Side-chain substitutions in a nanobody against a peptidylprolyl isomerase

The target is a marsupial peptidylprolyl isomerase, an enzyme that interconverts cis and trans peptide bonds preceding proline. The site is a pocket lined with aromatic and aliphatic side chains and bordered by loops and charged residues.

Target sequence: MGVEIETISPGDGRTFPKKGQTCVVHYTGMLQNGKKFDSSRDRNKPFRFKIGRQEVIKGFEDGTAQMSLGQRAKLTCTPDVAYGATGHPGVIPANATLIFDVELLRSCRSQPDVHKPGPSPPAAGDPASSSLLTWN

Starting nanobody: QVQLVESGGGLVQPGGSLRLSCVDSRSTLFLYNVNWYRQAPGKERELVAALSLYGDTYYADSVKGRFTISRDNAKNTVYLQMRDLKPEDTAVYYCNLKGILRKDDGPWGQGTQVTVSS

Backbone model:
């Protein structure tokens, strides 16, 4: 597998993203030399993508799919699950291994405004709480 | 639907200057790297300049020192300042908001024609 996962903070260990669900994450992406190339935390806006739809690079998708709700993890993506020999000119060199610090905040149905409840267990009790993954 | 609209092209003499603009109606510039491509007749589209989320720039060797890419996120606008234009810069120029993490190719607009001729 071209993505390696190292837990920084555990999740609930039971609520995992399912194909077609929207994952809501915070992430910071870095090159191996430590240079940041992207961060949702710097924008103060969580990043959303639908898992199983190839919307993001393979290593990020495959790594996030193995994370449970609330988990924060370091994903190490080898070039074959990232940008390969082509890279992304001006940002990602050819044959680059990428490192992502990812926190899985929510996963829910493909409904953009589903902030109110998911099924159990809810992540928090306030009105802005995210929906939970068990929604199918 | 979201559309990128390029403008600022035209006919200019060698040595002249143009500033191309690209407007993104969805206000999503902050999510993407910003790129300018060009395509001359009979040739493939080539990357001319790129600007990362953190201000890093890339320029093709053929335009280094003459072109400057920039953006204004408040105006949802990307610019390509072109100076000391040469006949070989003649092409249709396209902006593109290619995501770093996202694999989706953003939509391509119609582009803006730049013609450098005496």
């Amino acid at each position: 597998m071209g993505v390696e996962i190292e837990t920084i903070s555990p999740g609930d260990g039971r609520t995992f993203p399912k194909k077609g669900q929207t994952c809501v994450v915070h992430y910071t992406g870095m090159l191996q030399n430590g240079k940041k190339f992207d961060s949702s935390r710097d924008r103060n806006k969580p990043f959303r993508f639908k898992i199983g739809r190839q919307e993001v690079i393979k290593g990020f998708e495959d790594g996030t799919a193995q994370m449970s709700l609330g988990q924060r993890a370091k994903l190490t993506c080898t070039p074959d699950v990232a940008y390969g020999a082509t890279g992304h000119p001006g940002v990602i060199p050819a044959n680059a291994t990428l490192i992502f610090d990812v926190e899985l905040l929510r996963s829910c149905r493909s409904q953009p405004d589903v902030h109110k409840p998911g099924p159990s267990p809810p992540a928090a009790g306030d009105p802005a709480s995210s929906s939970l993954l068990t929604w199918n | 639907q979201v559309q990128l609209v390029e403008s600022g092209g035209g006919l200019v003499q060698p040595g002249g200057s143009l500033r191309l603009s690209c407007v993104d109606s969805r206000s999503t510039l902050f999510l993407y790297n910003v790129n300018w491509y060009r395509q001359a007749p009979g040739k493939e589209r080539e990357l001319v300049a790129a600007l990362s989320l953190y201000g890093d720039t890339y320029y093709a060797d053929s335009v280094k020192g003459r072109f400057t890419i920039s953006r204004d996120n408040a105006k949802n606008t990307v610019y390509l300042q072109m100076r000391d234009l040469k006949p070989e810069d003649t092409a249709v120029y396209y902006c593109n908001l290619k995501g770093i993490l996202r694999k989706d190719d953003g939509p391509w607009g119609q582009g803006t024609q730049v013609t450098v001729s005496s």

The structures and binding effects described here all come from computation, not measurement. Each variant is compared with the parent sequence, the best design so far. Residues belong to the nanobody unless marked as the target's, and numbering is sequential along each chain.

1. Y54K replaces a CDR2 tyrosine that lies against target K36 and F37 and hydrogen-bonds to target D42. The variant is predicted to bind less avidly than the parent sequence. It cannot be placed reliably on the target, but lysine plausibly suffers from lacking the ring and bringing positive charge near target lysines.

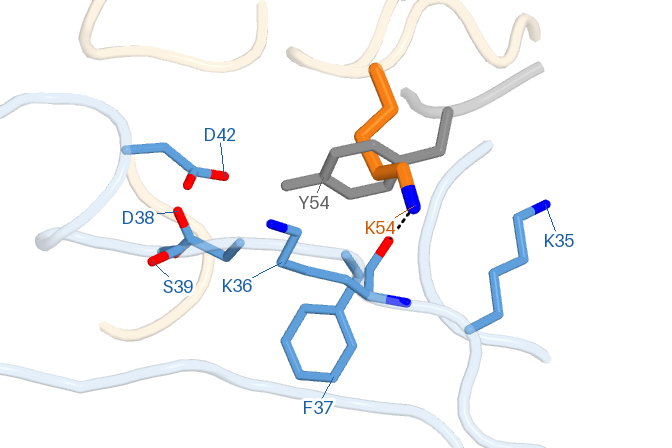
Y54K near target K35, K36, F37 and D42, with the old side chain gray, the new one orange and target residues blue. Only one of the repeated predictions is pictured each time, with dashes for its possible hydrogen bonds; the text counts only contacts that most of the models share.

2. D104R reverses the charge of a CDR3 residue that only grazes target E55. The predicted outcome is improved engagement, and D104R is carried forward. The arginine finds no consistent partner, so the benefit may come from removing an acid near the target's glutamate.

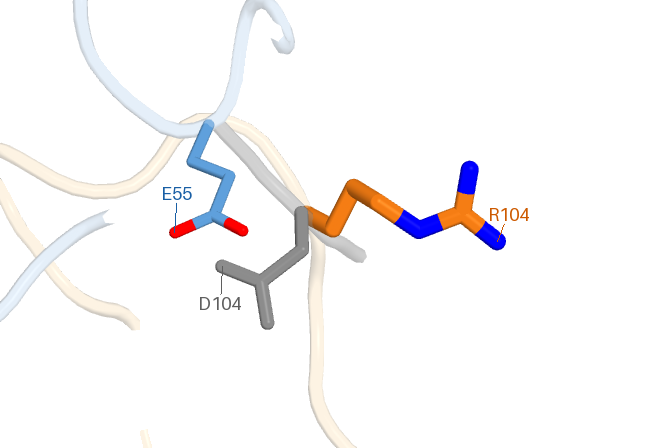
D104R beside target E55.

3. Y58W enlarges a CDR2 ring resting on target P89 and G90. In the model, it appears to boost binding, and it joins the parent sequence. Tryptophan meets the same residues, and its broader face probably covers this proline-glycine loop better.

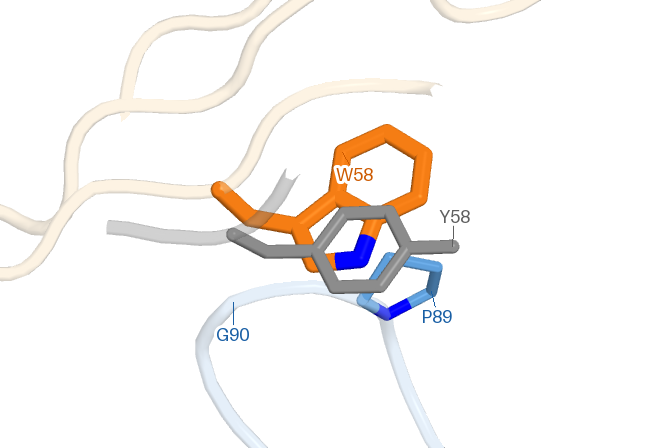
Y58W beside target P89 and G90.

4. N33Y replaces a CDR1 asparagine that brushes target F37. In sum, the predicted change is neutral, and N33 stays. Tyrosine hydrogen-bonds to the backbone of target F37 and touches target V91, showing that added contacts need not improve a design.

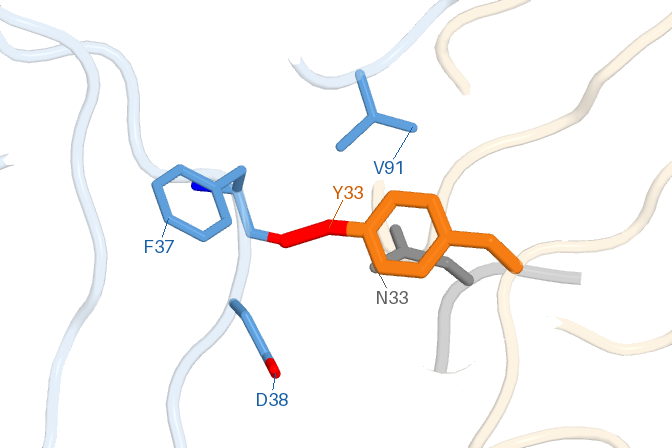
N33Y with target F37, D38 and V91.

5. P107V replaces a CDR3 proline lying against target W135. This variant should bind less avidly than the parent sequence, according to the model. Valine makes no lasting contact, and L97 and R102 also lose target W135, suggesting that the rigid proline helps position the loop.

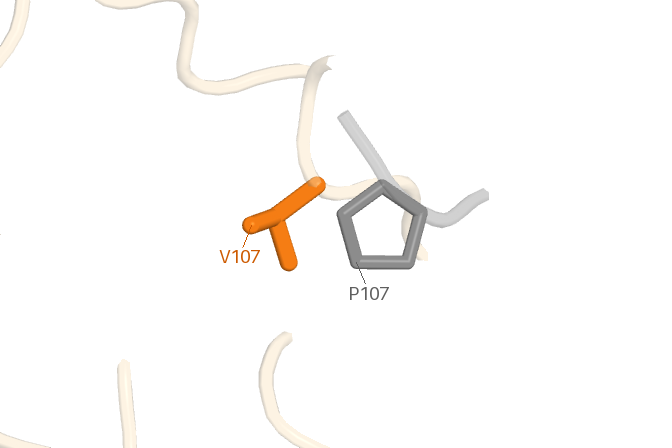
P107V, with the parent nanobody overlaid on the variant's pose.

6. W58L puts an aliphatic side chain where tryptophan covers target P89 and G90. The computed outcome is weaker engagement. Leucine still reaches both, but I100 loses target I92, and L97 and R102 lose target W135. A broad, flat ring may steady the wider interface.

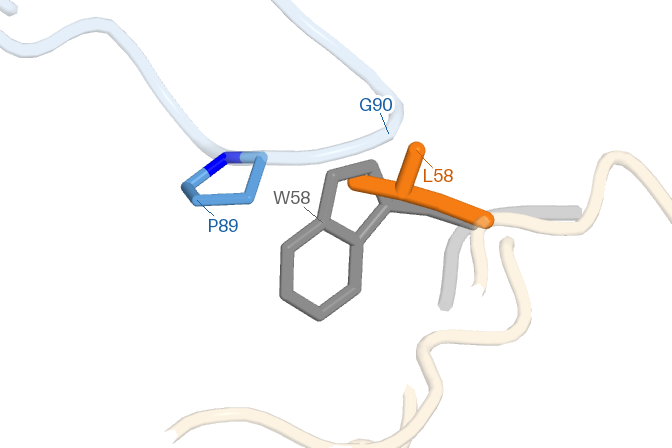
W58L next to target P89 and G90.

7. L53I moves the branch point of a CDR2 side chain touching target D38. The substitution appears neutral for predicted binding and is not kept. Isoleucine only skims that aspartate, so the contact probably contributes little.

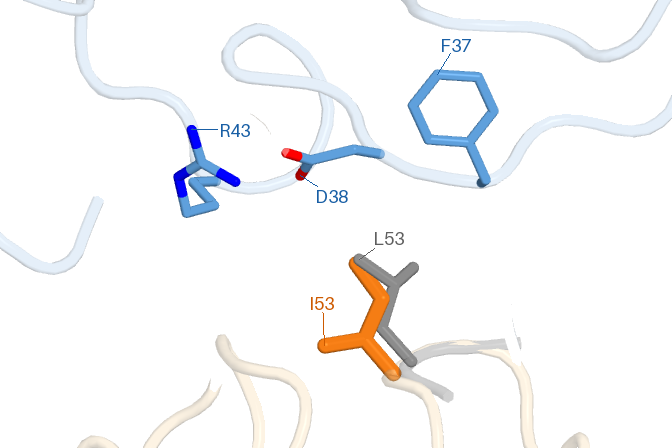
L53I with target F37, D38 and R43.

8. W58Y+R104E restores tyrosine over target P89 and G90 and replaces an arginine that grazes target W135. The prediction amounts to a large setback. Both positions keep similar contacts, although R102 loses target W135. Variant 3 already shows that tyrosine is less favored, and an acid at 104 probably adds to the cost.

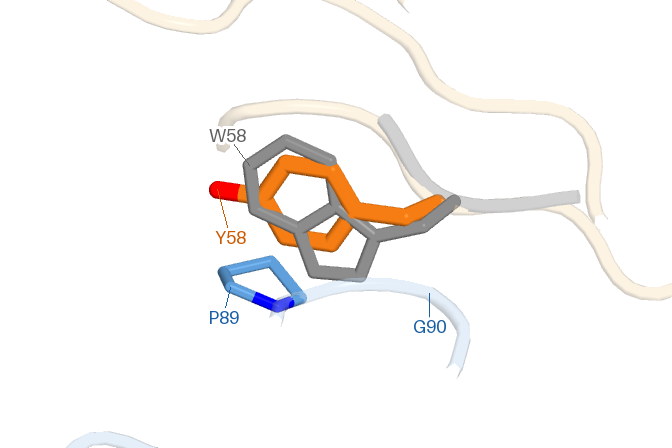
The W58Y substitution beside target P89 and G90.

9. L31F introduces a ring where a CDR1 leucine leans on target R43. The variant is expected to bind about as avidly as the parent sequence, which stays unchanged. Phenylalanine meets the same arginine, apparently gaining nothing from its size.

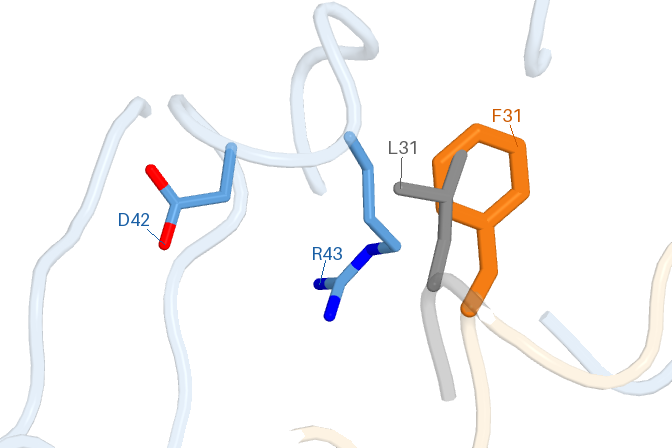
L31F near target D42 and R43.

10. L31G removes that leucine side chain from beside target R43. The modelled outcome is essentially no change in engagement, and L31 remains. The glycine backbone hydrogen-bonds to the arginine while Y54 gains contact with target D38, so the leucine seems dispensable or easily compensated for.

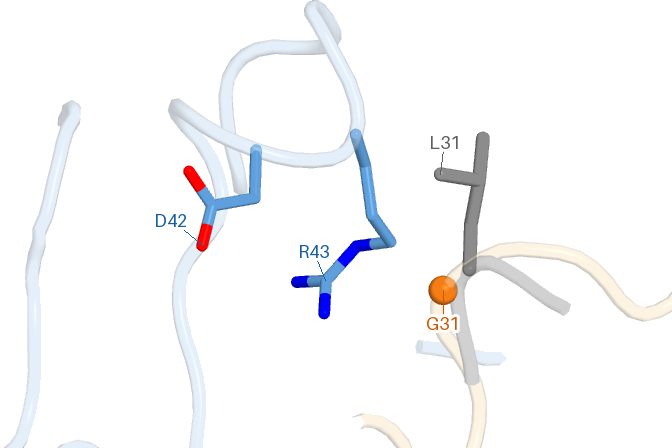
L31G near target D42 and R43.

11. I100L+L101G alters the CDR3 tip. I100 contacts target F37, Y83, H88, V91 and I92, while L101 nestles among target Y27, F47, V56, F60 and F100. Their backbones hydrogen-bond to target Y83 and I57, respectively. The pair appears to compromise predicted binding severely, and no dependable pose emerges. Emptying the hydrophobic pocket at 101 is the likeliest cause, though neither substitution is tested alone.

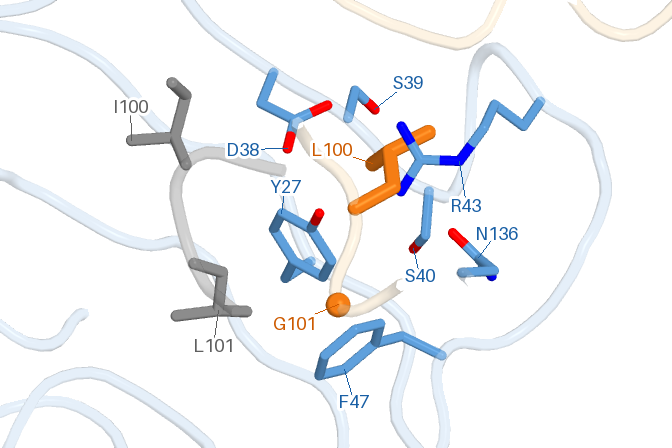
I100L+L101G overlaid on the parent's pose, with target Y27, D38, R43 and F47.

12. Y54K returns, now alongside W58 and R104, again replacing the tyrosine that contacts target K36, F37 and D42. The computed result is a large setback, once more without a reliable pose. The gains elsewhere do not seem to make lysine tolerable here.

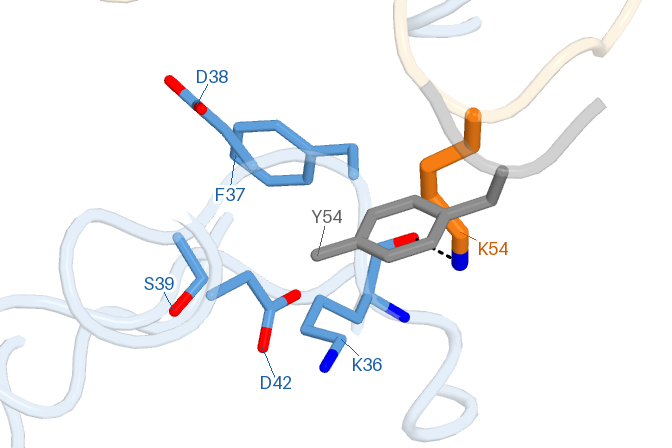
Y54K with target K36, F37, D38, S39 and D42.

13. G99V adds a side chain to a CDR3 glycine in faint contact with target Y83, H88 and W135. The variant is predicted to bind about as avidly as the parent sequence and is set aside. Valine reaches target F47 and nearby residues gain backbone hydrogen bonds, but R102 loses target W135, perhaps cancelling the benefit.

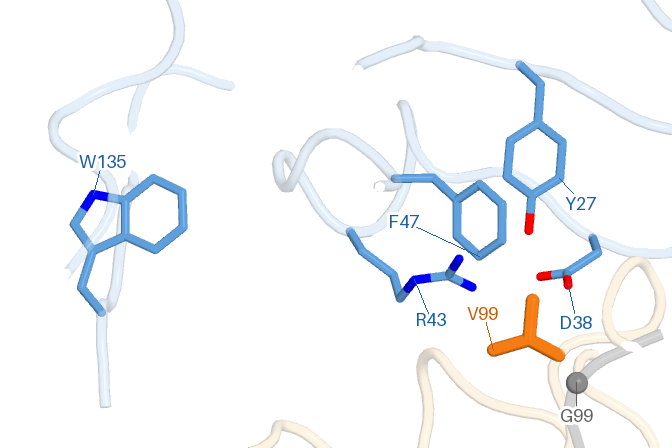
G99V among target Y27, D38, R43, F47 and W135.

14. G99L+K103R changes the same glycine and a lysine that lies along target E55 and V56, pairing backbones with the former. The predicted outcome is a large improvement in engagement, and both are carried forward. L99 contacts target F47, W135 and N136, while R103 keeps the lysine's contacts and adds target Q54. V2, Y32 and R102 also gain interactions with the target's C-terminal tail. Leucine may help secure that tail, but the credit cannot be divided between the substitutions.

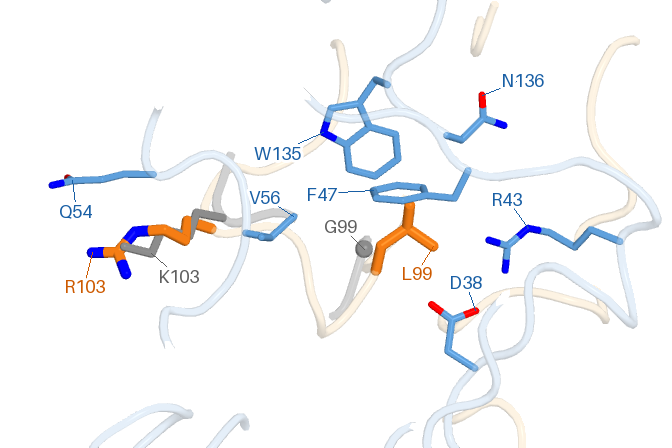
G99L+K103R with target F47, Q54, V56, W135 and N136.

15. L31R+Y32D replaces a leucine touching target D42 and R43 and a tyrosine that touches and hydrogen-bonds to target R43 and N136. In the model, the pair appears to compromise binding greatly. R31 hydrogen-bonds to the backbone of target R43, which D32 hardly reaches. The nanobody shifts, and V2, N33 and L53 lose contacts. Since position 31 tolerates phenylalanine and glycine, losing Y32 is a plausible cause, although placing arginine beside arginine may also hurt.

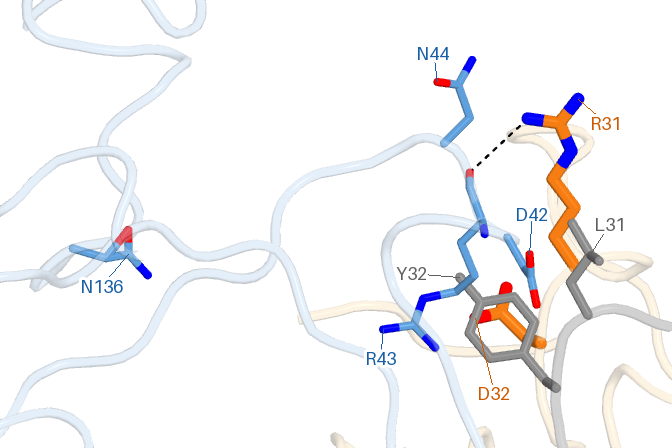
L31R+Y32D near target D42, R43, N44 and N136.

16. L99N puts a polar amide where leucine meets target F47, W135 and N136. Overall, the prediction is a setback. Asparagine makes only glancing contacts, and V2, L31 and Y32 lose interactions, although Y54 gains some. Because the two side chains are similar in size, leucine's hydrophobic character probably matters.

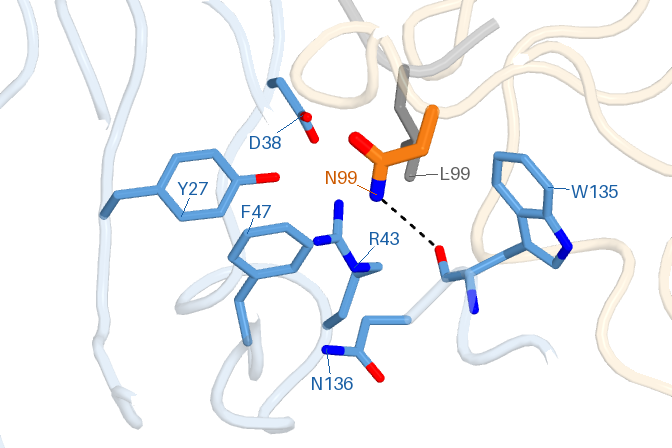
L99N among target Y27, D38, R43, F47, W135 and N136.

The best design carries Y58W+G99L+K103R+D104R. Its interface is modelled with confidence, and it is predicted to bind far better than the starting nanobody.

Final sequence: QVQLVESGGGLVQPGGSLRLSCVDSRSTLFLYNVNWYRQAPGKERELVAALSLYGDTWYADSVKGRFTISRDNAKNTVYLQMRDLKPEDTAVYYCNLKLILRRRDGPWGQGTQVTVSS

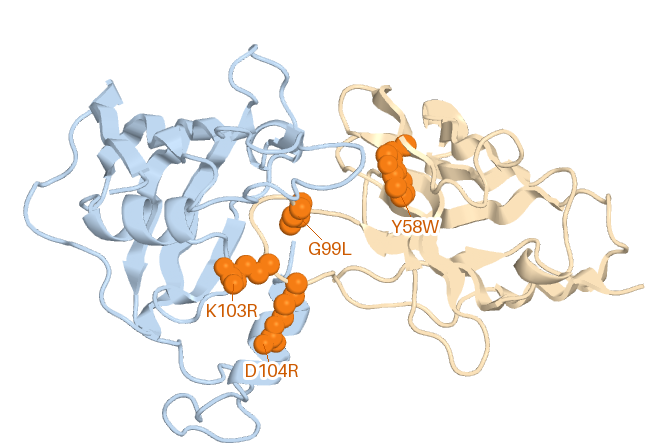
The final complex, with the target pale blue, the nanobody pale orange and the side chains of Y58W+G99L+K103R+D104R as orange spheres.

Against this target, the predictions favor a hydrophobic CDR3 tip, I100 and L101, seated in the pocket and held by backbone hydrogen bonds. Beside it, R102 forms a salt bridge with target E55, and position 104 does better with arginine than with an acid. Leucine at 99, together with arginine at 103, is strongly favored, and L99, P107 and Y32 all meet the target's tail. In CDR2, the predictions favor aromatic rings: tyrosine at 54 near target F37, and tryptophan at 58 over target P89 and G90.

The single substitutions tried at 31, 33 and 53 make little predicted difference. The changes to avoid, by these predictions, are lysine at 54, a smaller side chain at 58, asparagine at 99, negative charge at 104, valine at 107, and the pairs L31R+Y32D and I100L+L101G.